# Design review: a nanobody against a DPANN secondary thiamine-phosphate synthase

The target is the secondary thiamine-phosphate synthase enzyme from a DPANN-group archaeon, possibly only one domain of it. The binder is a nanobody of 116 residues. Everything here, structures and outcomes alike, is computed; nothing has been measured in an assay.

The site poses a problem of mixed chemistry. Acidic target residues (E14, D17, E23, E24, D53, D54) lie close to basic ones (K3, K109, R114), with modest greasy or flat patches at L16, P20, P55 and F119 between them. A binder has to pair charges without placing like beside like, and still find enough surface to pack on.

Target sequence: MMKTIGINTTKKEEILDITPRIEEIIQESGVKEGLCSIYSKHTTASIIINENDDPCVQEDILKFFSQTVKKGVWTHDFSGRCDRDQNGNCHIKASMIGPSETVPIKDGKLLLGRWQSIFFCEFDGPRSPREIVVTILGRE

Starting nanobody sequence: EVQLVESGGGQVETGGSLRLSCQASGSTFDIRYYAWFRQRPGKEREFVATIGRSPYYPTYGSSVKGRFTISRDNAKSTVYLQMNSLKPEDTAVYYCYASGPGGSSWGQGTQVTVSS

Predicted complex (target, then binder):
Amino acid sequence: MMKTIGINTTKKEEILDITPRIEEIIQESGVKEGLCSIYSKHTTASIIINENDDPCVQEDILKFFSQTVKKGVWTHDFSGRCDRDQNGNCHIKASMIGPSETVPIKDGKLLLGRWQSIFFCEFDGPRSPREIVVTILGRE
Amino acid sequence: EVQLVESGGGQVETGGSLRLSCQASGSTFDIRYYAWFRQRPGKEREFVATIGRSPYYPTYGSSVKGRFTISRDNAKSTVYLQMNSLKPEDTAVYYCYASGPGGSSWGQGTQVTVSS
């Protein structure tokens, strides 16, 4: 089974919990044992698994990348042979994290630890739409 | 096991407001998140909103962002959906969902009807 999640992001940067949408897709698939692939189709966004219990963790993640990957200093931003879209930092942040995660399915559920949630990370928003492909592969 | 009971549905005019409630009972301490989904007539069920253990990190579906607010009261094991600026396309059966390490549960649903 393959489904696309559409998201409209509203801030320059934000982290959105997509776990419930993925779990609903797994339930629809009827797969009890297998793999779930979560893939972002965008070069300036990423998929991450992290905590959704501490309100500061998401803020710290965004703060770290903003402090580490400065805007406006990358060749993509200013070179005449390049697009000069002023978002070189966004591409680098997305590349540092990656566009996908794979999570096992057991007993018809995502095999997540107690503190794990699946997030979509926007680095170059607002964007409409952002597309996330969820692929469910069953054992049989 | 967690049991979920929705309430607060009903009929309202376009531009009006409703507040849905979902009361959880049973083994509620191990719930990772609550979510609201809805099923509009003739459509597939769609995501509305989710809230984790921390009330500061809600996520909303694109069609309701800015108009709906999810919140939770952990002392009462209750999750809410405040629905403002309602439109006819918001007419649906609204379902509460809870998930965590101990399992997941759906409510029976509550009807929301928005008239023009």
């Amino acid at each position: 089974m393959m489904k696309t999640i559409g998201i409209n992001t509203t801030k320059k940067e934000e982290i959105l919990d997509i776990t419930p949408r993925i779990e609903e897709i797994i339930q629809e698939s009827g797969v009890k044992e297998g793999l779930c692939s979560i893939y972002s189709k965008h070069t300036t966004a990423s998929i991450i698994i992290n905590e959704n219990d501490d309100p500061c963790v998401q803020e710290d993640i965004l703060k770290f990348f903003s402090q580490t990957v400065k805007k406006g200093v990358w060749t993509h931003d200013f070179s005449g042979r390049c697009d000069r879209d002023q978002n070189g930092n966004c591409h680098i942040k997305a590349s540092m994290i990656g566009p996908s995660e794979t999570v096992p399915i057991k007993d018809g559920k995502l095999l997540l630890g107690r503190w794990q949630s699946i997030f979509f990370c926007e680095f170059d928003g607002p964007r409409s739409p952002r597309e996330i492909v969820v692929t469910i592969l069953g054992r049989e | 096991e967690v049991q979920l009971v929705e309430s607060g549905g009903g009929q309202v005019e376009t531009g009006g407001s409703l507040r849905l409630s979902c009361q959880a009972s049973g083994s509620t301490f191990d719930i990772r998140y609550y979510a609201w989904f809805r099923q509009r007539p003739g459509k597939e069920r769609e995501f509305v909103a989710t809230i984790g253990r921390s009330p500061y990190y809600p996520t909303y579906g694109s069609s309701v962002k800015g108009r709906f607010t999810i919140s939770r009261d952990n002392a009462k094991s209750t999750v809410y959906l405040q629905m403002n600026s309602l439109k006819p396309e918001d007419t649906a059966v609204y379902y509460c969902y809870a998930s965590g390490p101990g399992g997941s549960s759906w409510g029976q649903g509550t009807q929301v009807t928005v008239s023009s």

Both chains are numbered sequentially. In the starting model, Y33 in CDR1 packs on target T19, P20 and E23 and hydrogen-bonds to E23. CDR2 covers target D53, P55 and Q58, while CDR3 reaches E23, Q27 and R114. This nanobody is the first working design.

1. The first mutant carries R32L, T59D and G103L. R32 in CDR1 hydrogen-bonds to the backbone of target G113 and Q116; T59 in CDR2 packs on L16 and D17 and bonds to the D17 backbone; G103 in CDR3 only grazes K109. Predicted affinity falls steeply, and the working design stands. The model finds no trustworthy placement for this mutant, so its new contacts can't be read. One likely factor is that T59D sets a negative charge beside the target's own D17.

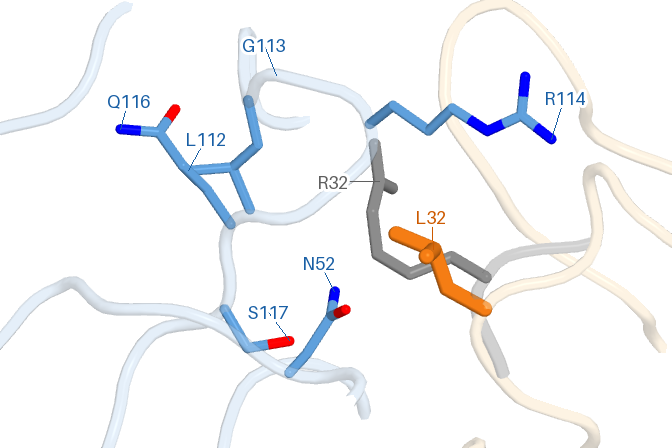
R32L, with the old side chain gray, the new one orange and target residues including G113, R114 and Q116 blue. In every panel, a dashed line is a polar contact in that particular model; a bond that most other predictions lack is treated as absent in the text.

2. Next come Y56V, Y57I and P101F. In the working design, Y56 packs on target P55, Y57 packs on P55 and Q58 and hydrogen-bonds to the P55 backbone, and P101 in CDR3 packs on R114. The mutant's predicted affinity drops by a wide margin, so nothing is carried forward. No reliable pose emerges. Valine and isoleucine offer neither the flat ring nor the hydroxyl of the two tyrosines, which may be part of the loss.

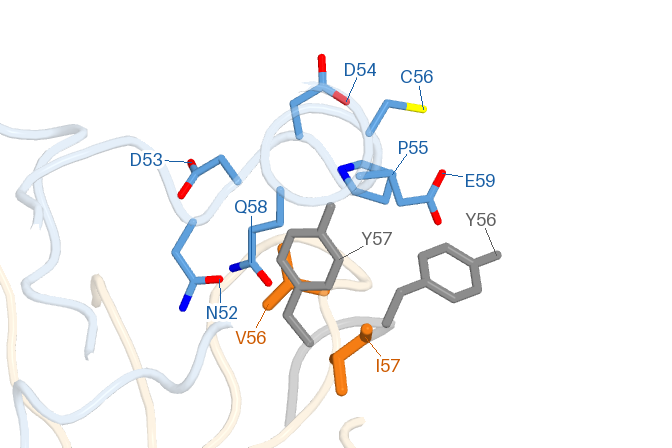
Y56V and Y57I, laid onto the earlier design's pose, near target D53, P55 and Q58.

3. This mutant combines R32N, T59H and S99F. R32 holds the backbone of target G113 and Q116, T59 sits against L16 and D17, and S99 in CDR3 hydrogen-bonds to E23. There is a large fall in predicted affinity, and the working design is unchanged. The modelled complex is too uncertain to show what replaces the old contacts. Phenylalanine at 99 can't renew the side-chain hydrogen bond to E23, a plausible contributor among three.

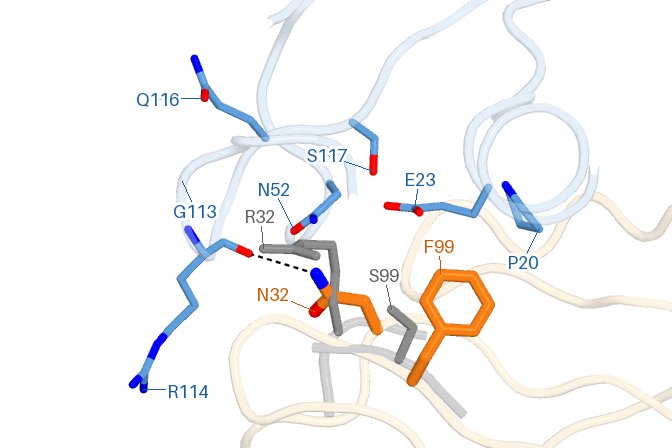
R32N and S99F, near target E23, G113, R114 and Q116.

4. The substitutions here are Y57F, G102S and S104Y. Y57 packs on target P55 and Q58 and bonds to the P55 backbone; G102 has no steady contact; S104, also in CDR3, only brushes Q27. Predicted affinity rises plainly, and all three changes enter the working design. F57 gives up the hydrogen bond but packs on P55, Q58 and E59, Y104 now packs on Q27, and S102 lies at the edge of K109. R32 gains a salt bridge with E23 and a bond to the R114 backbone, while losing the one to Q116. The larger aromatic surface at 104 probably helps, though the trio can't be separated.

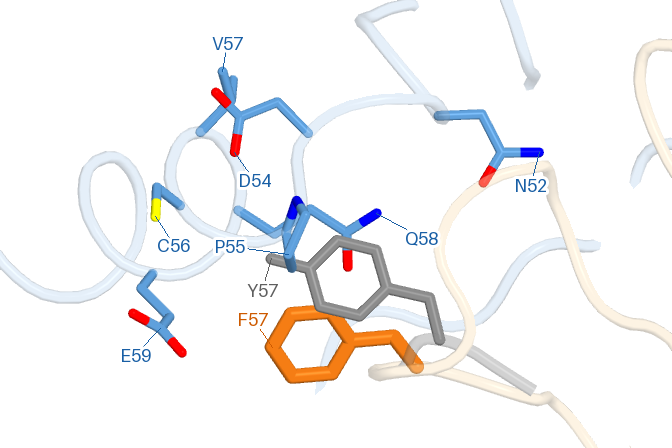
Y57F, near target P55, Q58 and E59.

5. A35V, S54F and F57K are tried together. A35 packs on target P20, S54 on P55, and F57 on P55, Q58 and E59. The prediction is much weaker binding, and the working design is kept. V35 still touches P20 and F54 packs on D53, but K57 makes no steady contact. Elsewhere, R32 loses its salt bridge with E23, and Y33 loses both its packing and its hydrogen bond there. Trading an aromatic ring for a flexible charged chain at 57 likely costs the packing on P55.

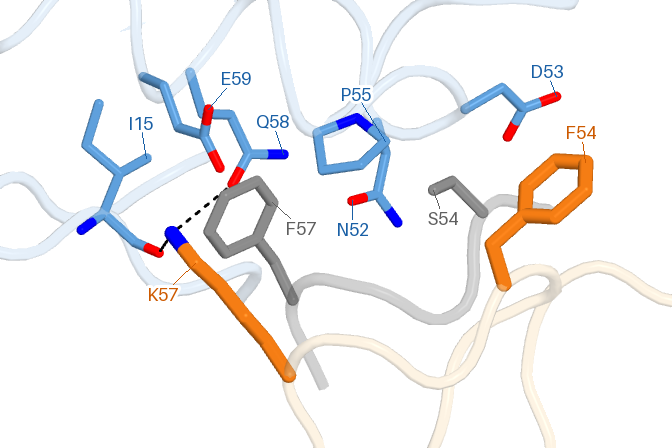
S54F and F57K, near target D53, P55, Q58 and E59.

6. F29L, Y33W and Y104K make up this mutant. F29 barely meets target R114; Y33 packs on T19, P20 and E23 and hydrogen-bonds to E23; Y104 packs on Q27. Predicted affinity falls heavily, leaving the working design as it was. With no dependable pose, the new contacts are unknown. Tryptophan keeps an aromatic face but is bulkier and lacks tyrosine's hydroxyl, which may matter beside E23.

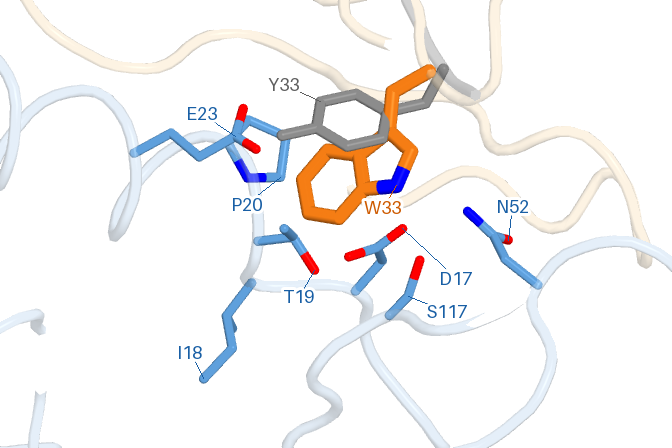
Y33W, laid onto the earlier design's pose, near target T19, P20 and E23.

7. The next set is P55G, Y56R and P101T. The binder's own P55 has no steady contact, Y56 packs on the target's P55, and P101 packs on target R114. Predicted affinity shows a clear rise, and the working design takes on all three. R56 forms a salt bridge with D53 while still packing on target P55. S54 now hydrogen-bonds to D53 through both its backbone and its side chain, and its side chain also bonds to the D53 backbone. In exchange, the D30 salt bridge with R114, the R32 bond to the R114 backbone and the R53 packing on D53 disappear, and T101 only skims K109. A positive side chain facing D53 is a sensible reason for the gain, but not an isolated one.

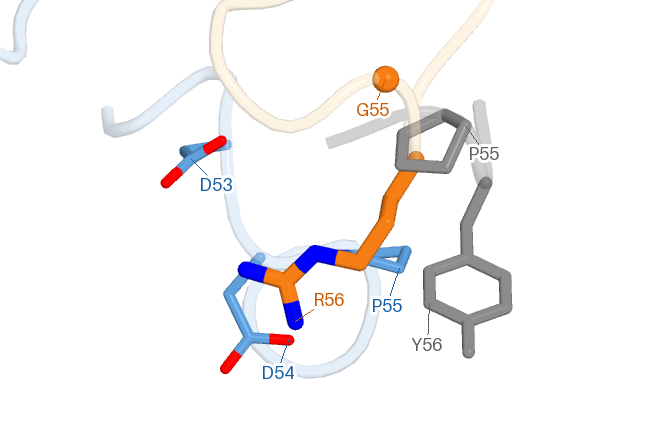
P55G and Y56R, near target D53, D54 and P55.

8. Here the changes are Y33I, S54P and Y97N. Y33 packs on target T19, P20 and E23 and bonds to E23; S54 holds D53 through several hydrogen bonds; Y97 in CDR3 hydrogen-bonds to E23 and Q27. Far weaker binding is predicted, so the working design remains. The model offers no settled complex. Proline at 54 has neither serine's hydroxyl nor a free backbone N–H, so the hold on D53 would probably suffer.

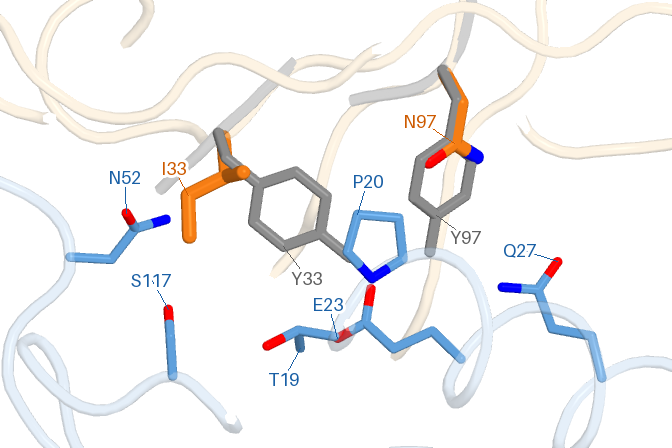
Y33I and Y97N, laid onto the earlier design's pose, near target T19, P20, E23 and Q27.

9. Y33W, T50D and S102D form this mutant. Y33 has its contacts with T19, P20 and E23, T50 in CDR2 packs on target D17 and P20, and S102 lies at the margin of K109. Predicted affinity collapses, and none of the three is adopted. The pose is unreliable, so the contacts give no direct account. Aspartate at 50 would bring a second negative charge up to D17, a likely penalty.

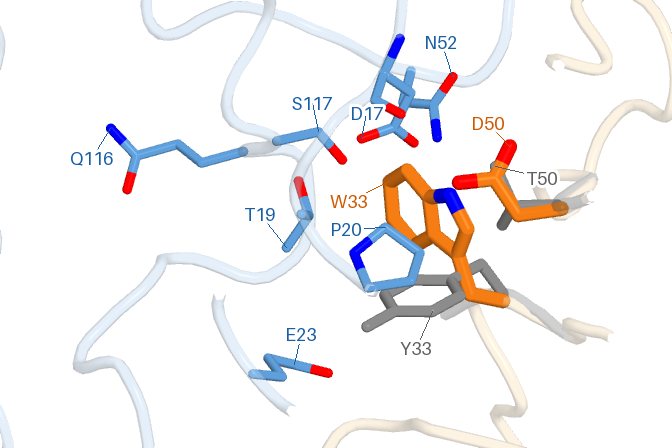
Y33W and T50D, laid onto the earlier design's pose, near target D17, T19, P20 and E23.

10. S54L, T101I and Y104H follow. S54 hydrogen-bonds to target D53, T101 hardly reaches K109, and Y104 packs on Q27. The computed result is a large loss of affinity; the working design carries on unaltered. No convincing arrangement is modelled. Leucine has no polar group to offer D53, which may explain some of the drop.

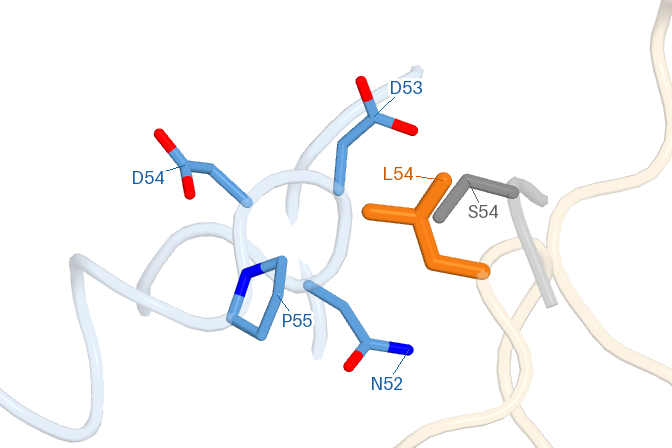
S54L, near target D53, D54 and P55.

11. This mutant brings G52A, S54D and F57W. G52 just meets target N52, S54 hydrogen-bonds to D53, and F57 packs on N52, P55, Q58 and F119. Predicted affinity is sharply lower, and the working design holds its place. The new interface can't be resolved with confidence. S54D probably hurts by setting like charges against each other at D53.

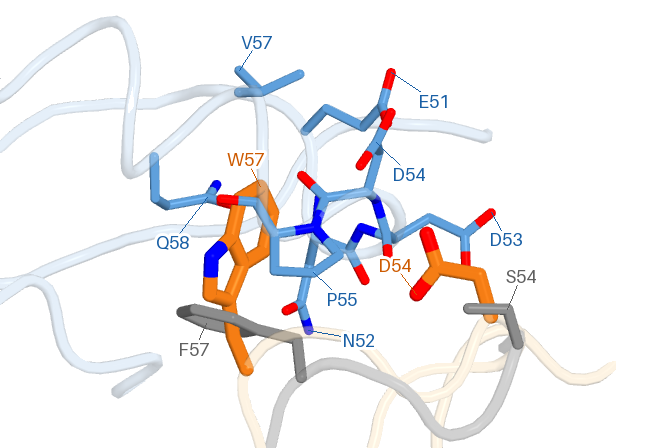
S54D and F57W, laid onto the earlier design's pose, near target N52, D53, P55 and Q58.

12. Y33G, R53K and S102R are combined. Y33 packs on target T19, P20 and E23 and bonds to E23; R53 sits near R114, an unfavorable pairing of like charges; S102 borders K109. A severe fall in predicted affinity follows, and the working design is retained. G33 makes no steady contact, K53 keeps the like-charge clash, and residue 102 hydrogen-bonds to K109 through its backbone. D30 regains its salt bridge with R114, yet F47 and T50 lose their packing on P20, and T50 also leaves D17. Glycine has no side chain to fill tyrosine's place, the likeliest cost.

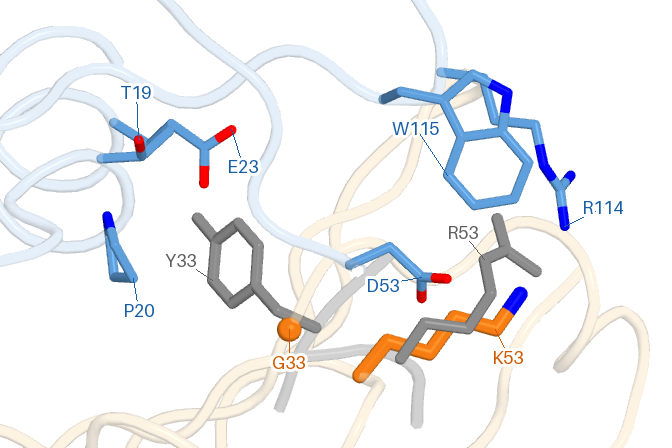
Y33G and R53K, near target P20, E23, D53, R114 and W115.

13. The substitutions are D30E, P58Q and G103F. Neither D30 nor the binder's P58 has a steady contact in the working design, and G103 only grazes target K109. Predicted affinity improves plainly, and the trio is carried forward. The changed residues themselves show almost nothing new: E30 and Q58 stay without steady contacts, and F103 still just skims K109. The gains are next door, where R56 packs on D54 and Y104 packs on E23 and K109. The contacts don't say which substitution is responsible.

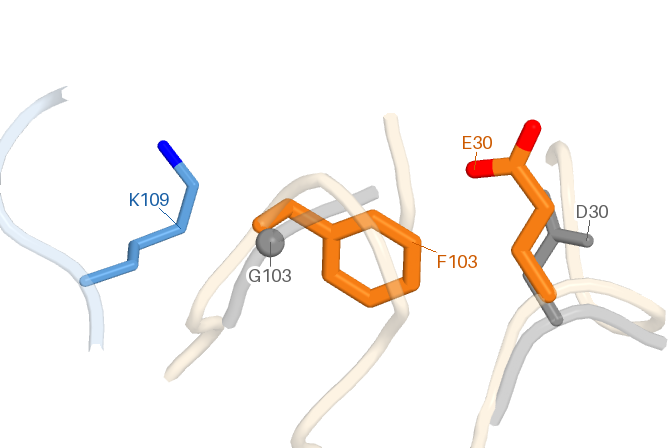
D30E and G103F, near target K109.

14. R32G, G52T and T59Y are introduced. R32 now forms a salt bridge with target E23, packs on R114 and bonds to the Q116 backbone; G52 is at the fringe of N52; T59 packs on L16 and D17 and bonds to the D17 backbone. Predicted affinity plunges, and the working design stays put. No firm pose results. Glycine at 32 can't supply the positive charge that pairs with E23, a probable part of the loss.

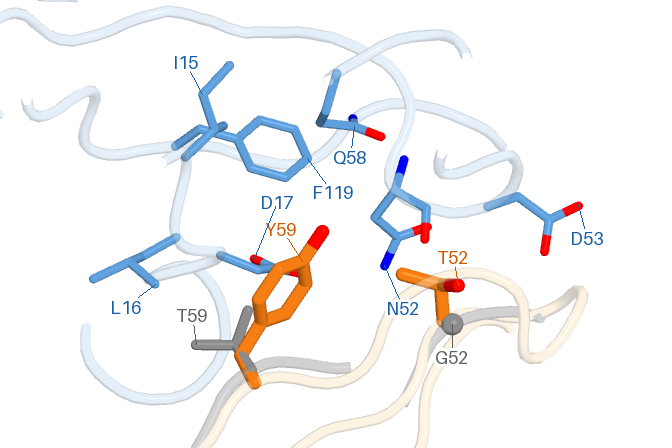
G52T and T59Y, laid onto the earlier design's pose, near target L16, D17, N52 and F119.

15. Three CDR3 changes come together: Y97I, S99N and Y104V. Y97 hydrogen-bonds to target E23 and Q27, S99 to E23, and Y104 packs on E23, Q27 and K109 while bonding to the L110 backbone. Binding is predicted to be far weaker, and the working design is untouched. I97 makes no steady contact, N99 bonds to K109 instead of E23, and V104 keeps only its packing on Q27 and K109. R32 and Y33 also lose their contacts with E23, and R32 drifts near K109, like charge to like. Losing polar groups at 97 and 104 probably loosens the hold around E23.

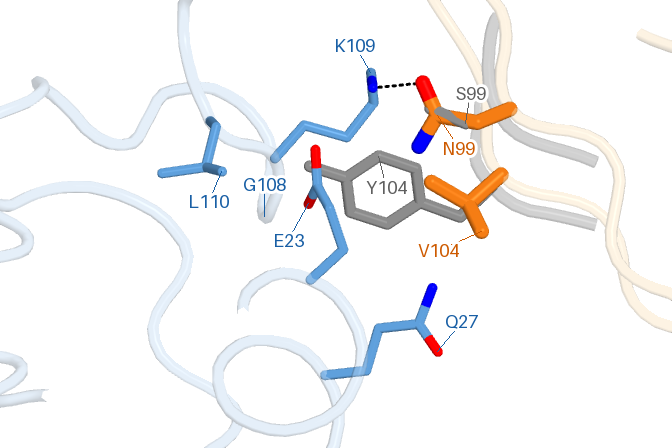
S99N and Y104V, near target E23, Q27, K109 and L110.

16. Y33W, G55F and Y104V are the changes. Y33 has its packing and hydrogen bond at E23, G55 makes no steady contact, and Y104 packs on target E23, Q27 and K109. Predicted affinity goes down by a large amount, so the working design persists. Without a credible pose, the cause stays open; valine's smaller, nonpolar side chain at 104 is one reasonable suspect.

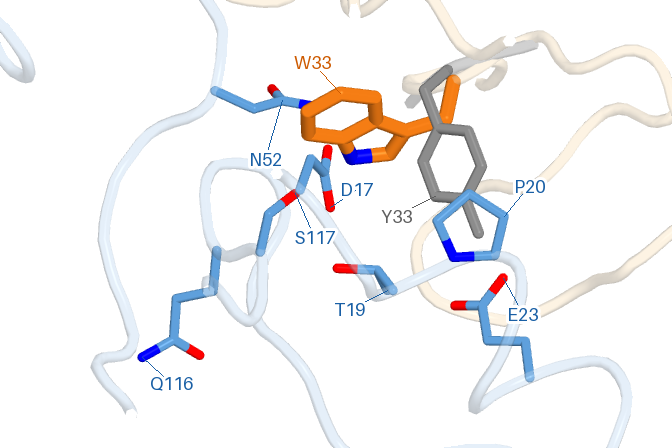
Y33W, laid onto the earlier design's pose, near target T19, P20 and E23.

17. This mutant holds G52L, F57L and F103L. G52 barely meets target N52, F57 packs on N52, P55, Q58 and F119, and F103 skims K109. The prediction is a drastic loss of affinity, and the working design is preserved. L52 does pack on N52, but L57 gives up Q58 and F119 while picking up D53. Contacts from Y33 to T19, A35 to P20 and T50 to D17 also go. Leucine's lack of an aromatic face at 57 may account for part of this.

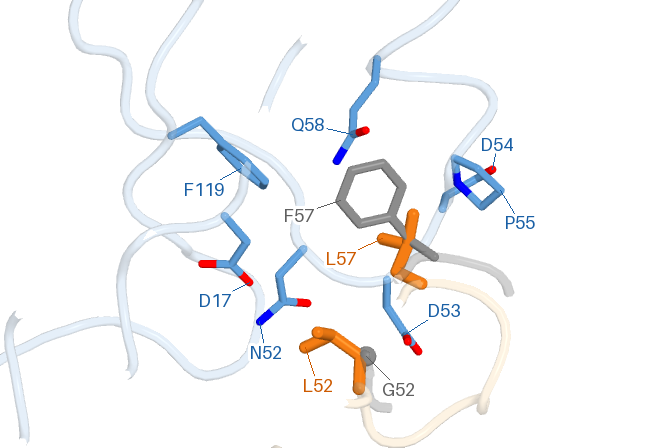
G52L and F57L, near target N52, D53, P55, Q58 and F119.

18. Y33S, G52K and S99T are tested. Y33 packs on target T19, P20 and E23 and bonds to E23, G52 touches the edge of N52, and S99 hydrogen-bonds to E23. Predicted affinity falls far below that of the working design, which is kept. The complex is not modelled with confidence. Serine at 33 retains a hydroxyl but no ring, so lost packing on P20 is a fair inference.

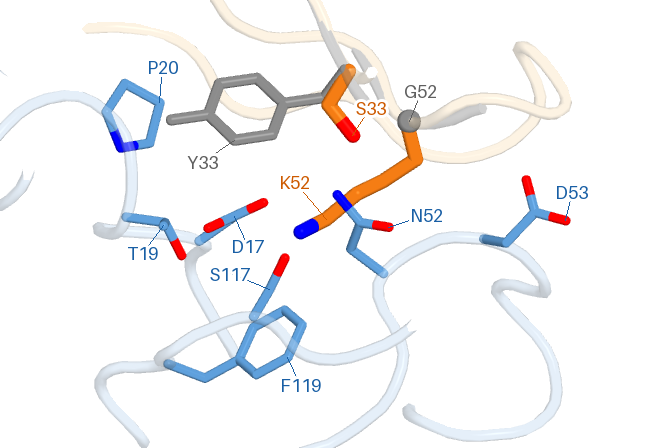
Y33S and G52K, laid onto the earlier design's pose, near target T19, P20, N52 and D53.

The best design is therefore the one reached with D30E, P58Q and G103F, on top of Y57F, G102S, S104Y, P55G, Y56R and P101T. Its predicted affinity is far above that of the starting nanobody, and its modelled interface is confident.

Final nanobody sequence: EVQLVESGGGQVETGGSLRLSCQASGSTFEIRYYAWFRQRPGKEREFVATIGRSGRFQTYGSSVKGRFTISRDNAKSTVYLQMNSLKPEDTAVYYCYASGTSFYSWGQGTQVTVSS

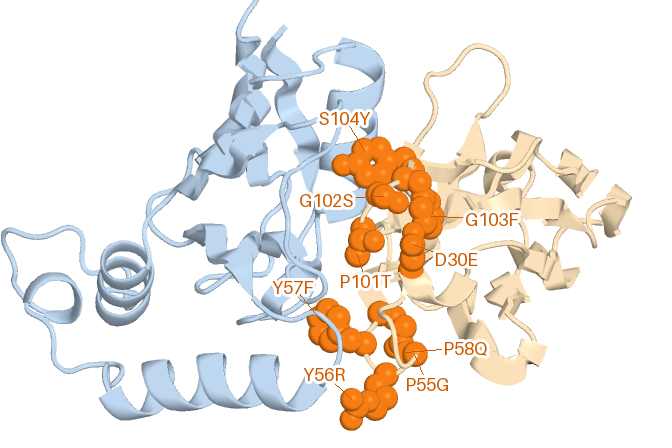
The whole final complex, target pale blue and binder pale orange, with side chains that differ from the start as orange spheres.

What this target wants, as far as the predictions go, is a polar, aromatic grip on E23 and a mixed one on the D53–P55 stretch. Every mutant changed three residues, so these preferences are patterns, not proofs. At 33 they favor tyrosine, with ring and hydroxyl together: tryptophan, isoleucine, glycine and serine all appear only in mutants that fall far. At 32 they favor arginine, which pairs with E23, over leucine, asparagine or glycine.

In CDR2, position 57 seems to need an aromatic of moderate size; phenylalanine is in the best design, while isoleucine, lysine, leucine and tryptophan accompany losses. Serine at 54 and arginine at 56 suit D53, where a greasy, acidic or proline residue at 54 does not look promising. Threonine at 50 and 59 fits beside D17, and aspartate is best avoided at both. Small glycine at 52 is the safer choice, since alanine, threonine, leucine and lysine all came with large falls.

In CDR3, tyrosine at 97 and 104 and serine at 99 serve the E23–Q27 side. Even threonine at 99 came with a loss, though its partners may be to blame. Positions 30, 58 and 103 touch the target little, so their part in the final gain remains unexplained. The broad advice is to keep the E23 and D53 contacts intact, bring positive or neutral polar groups to the acidic patches, and avoid adding negative charge near D17 or D53.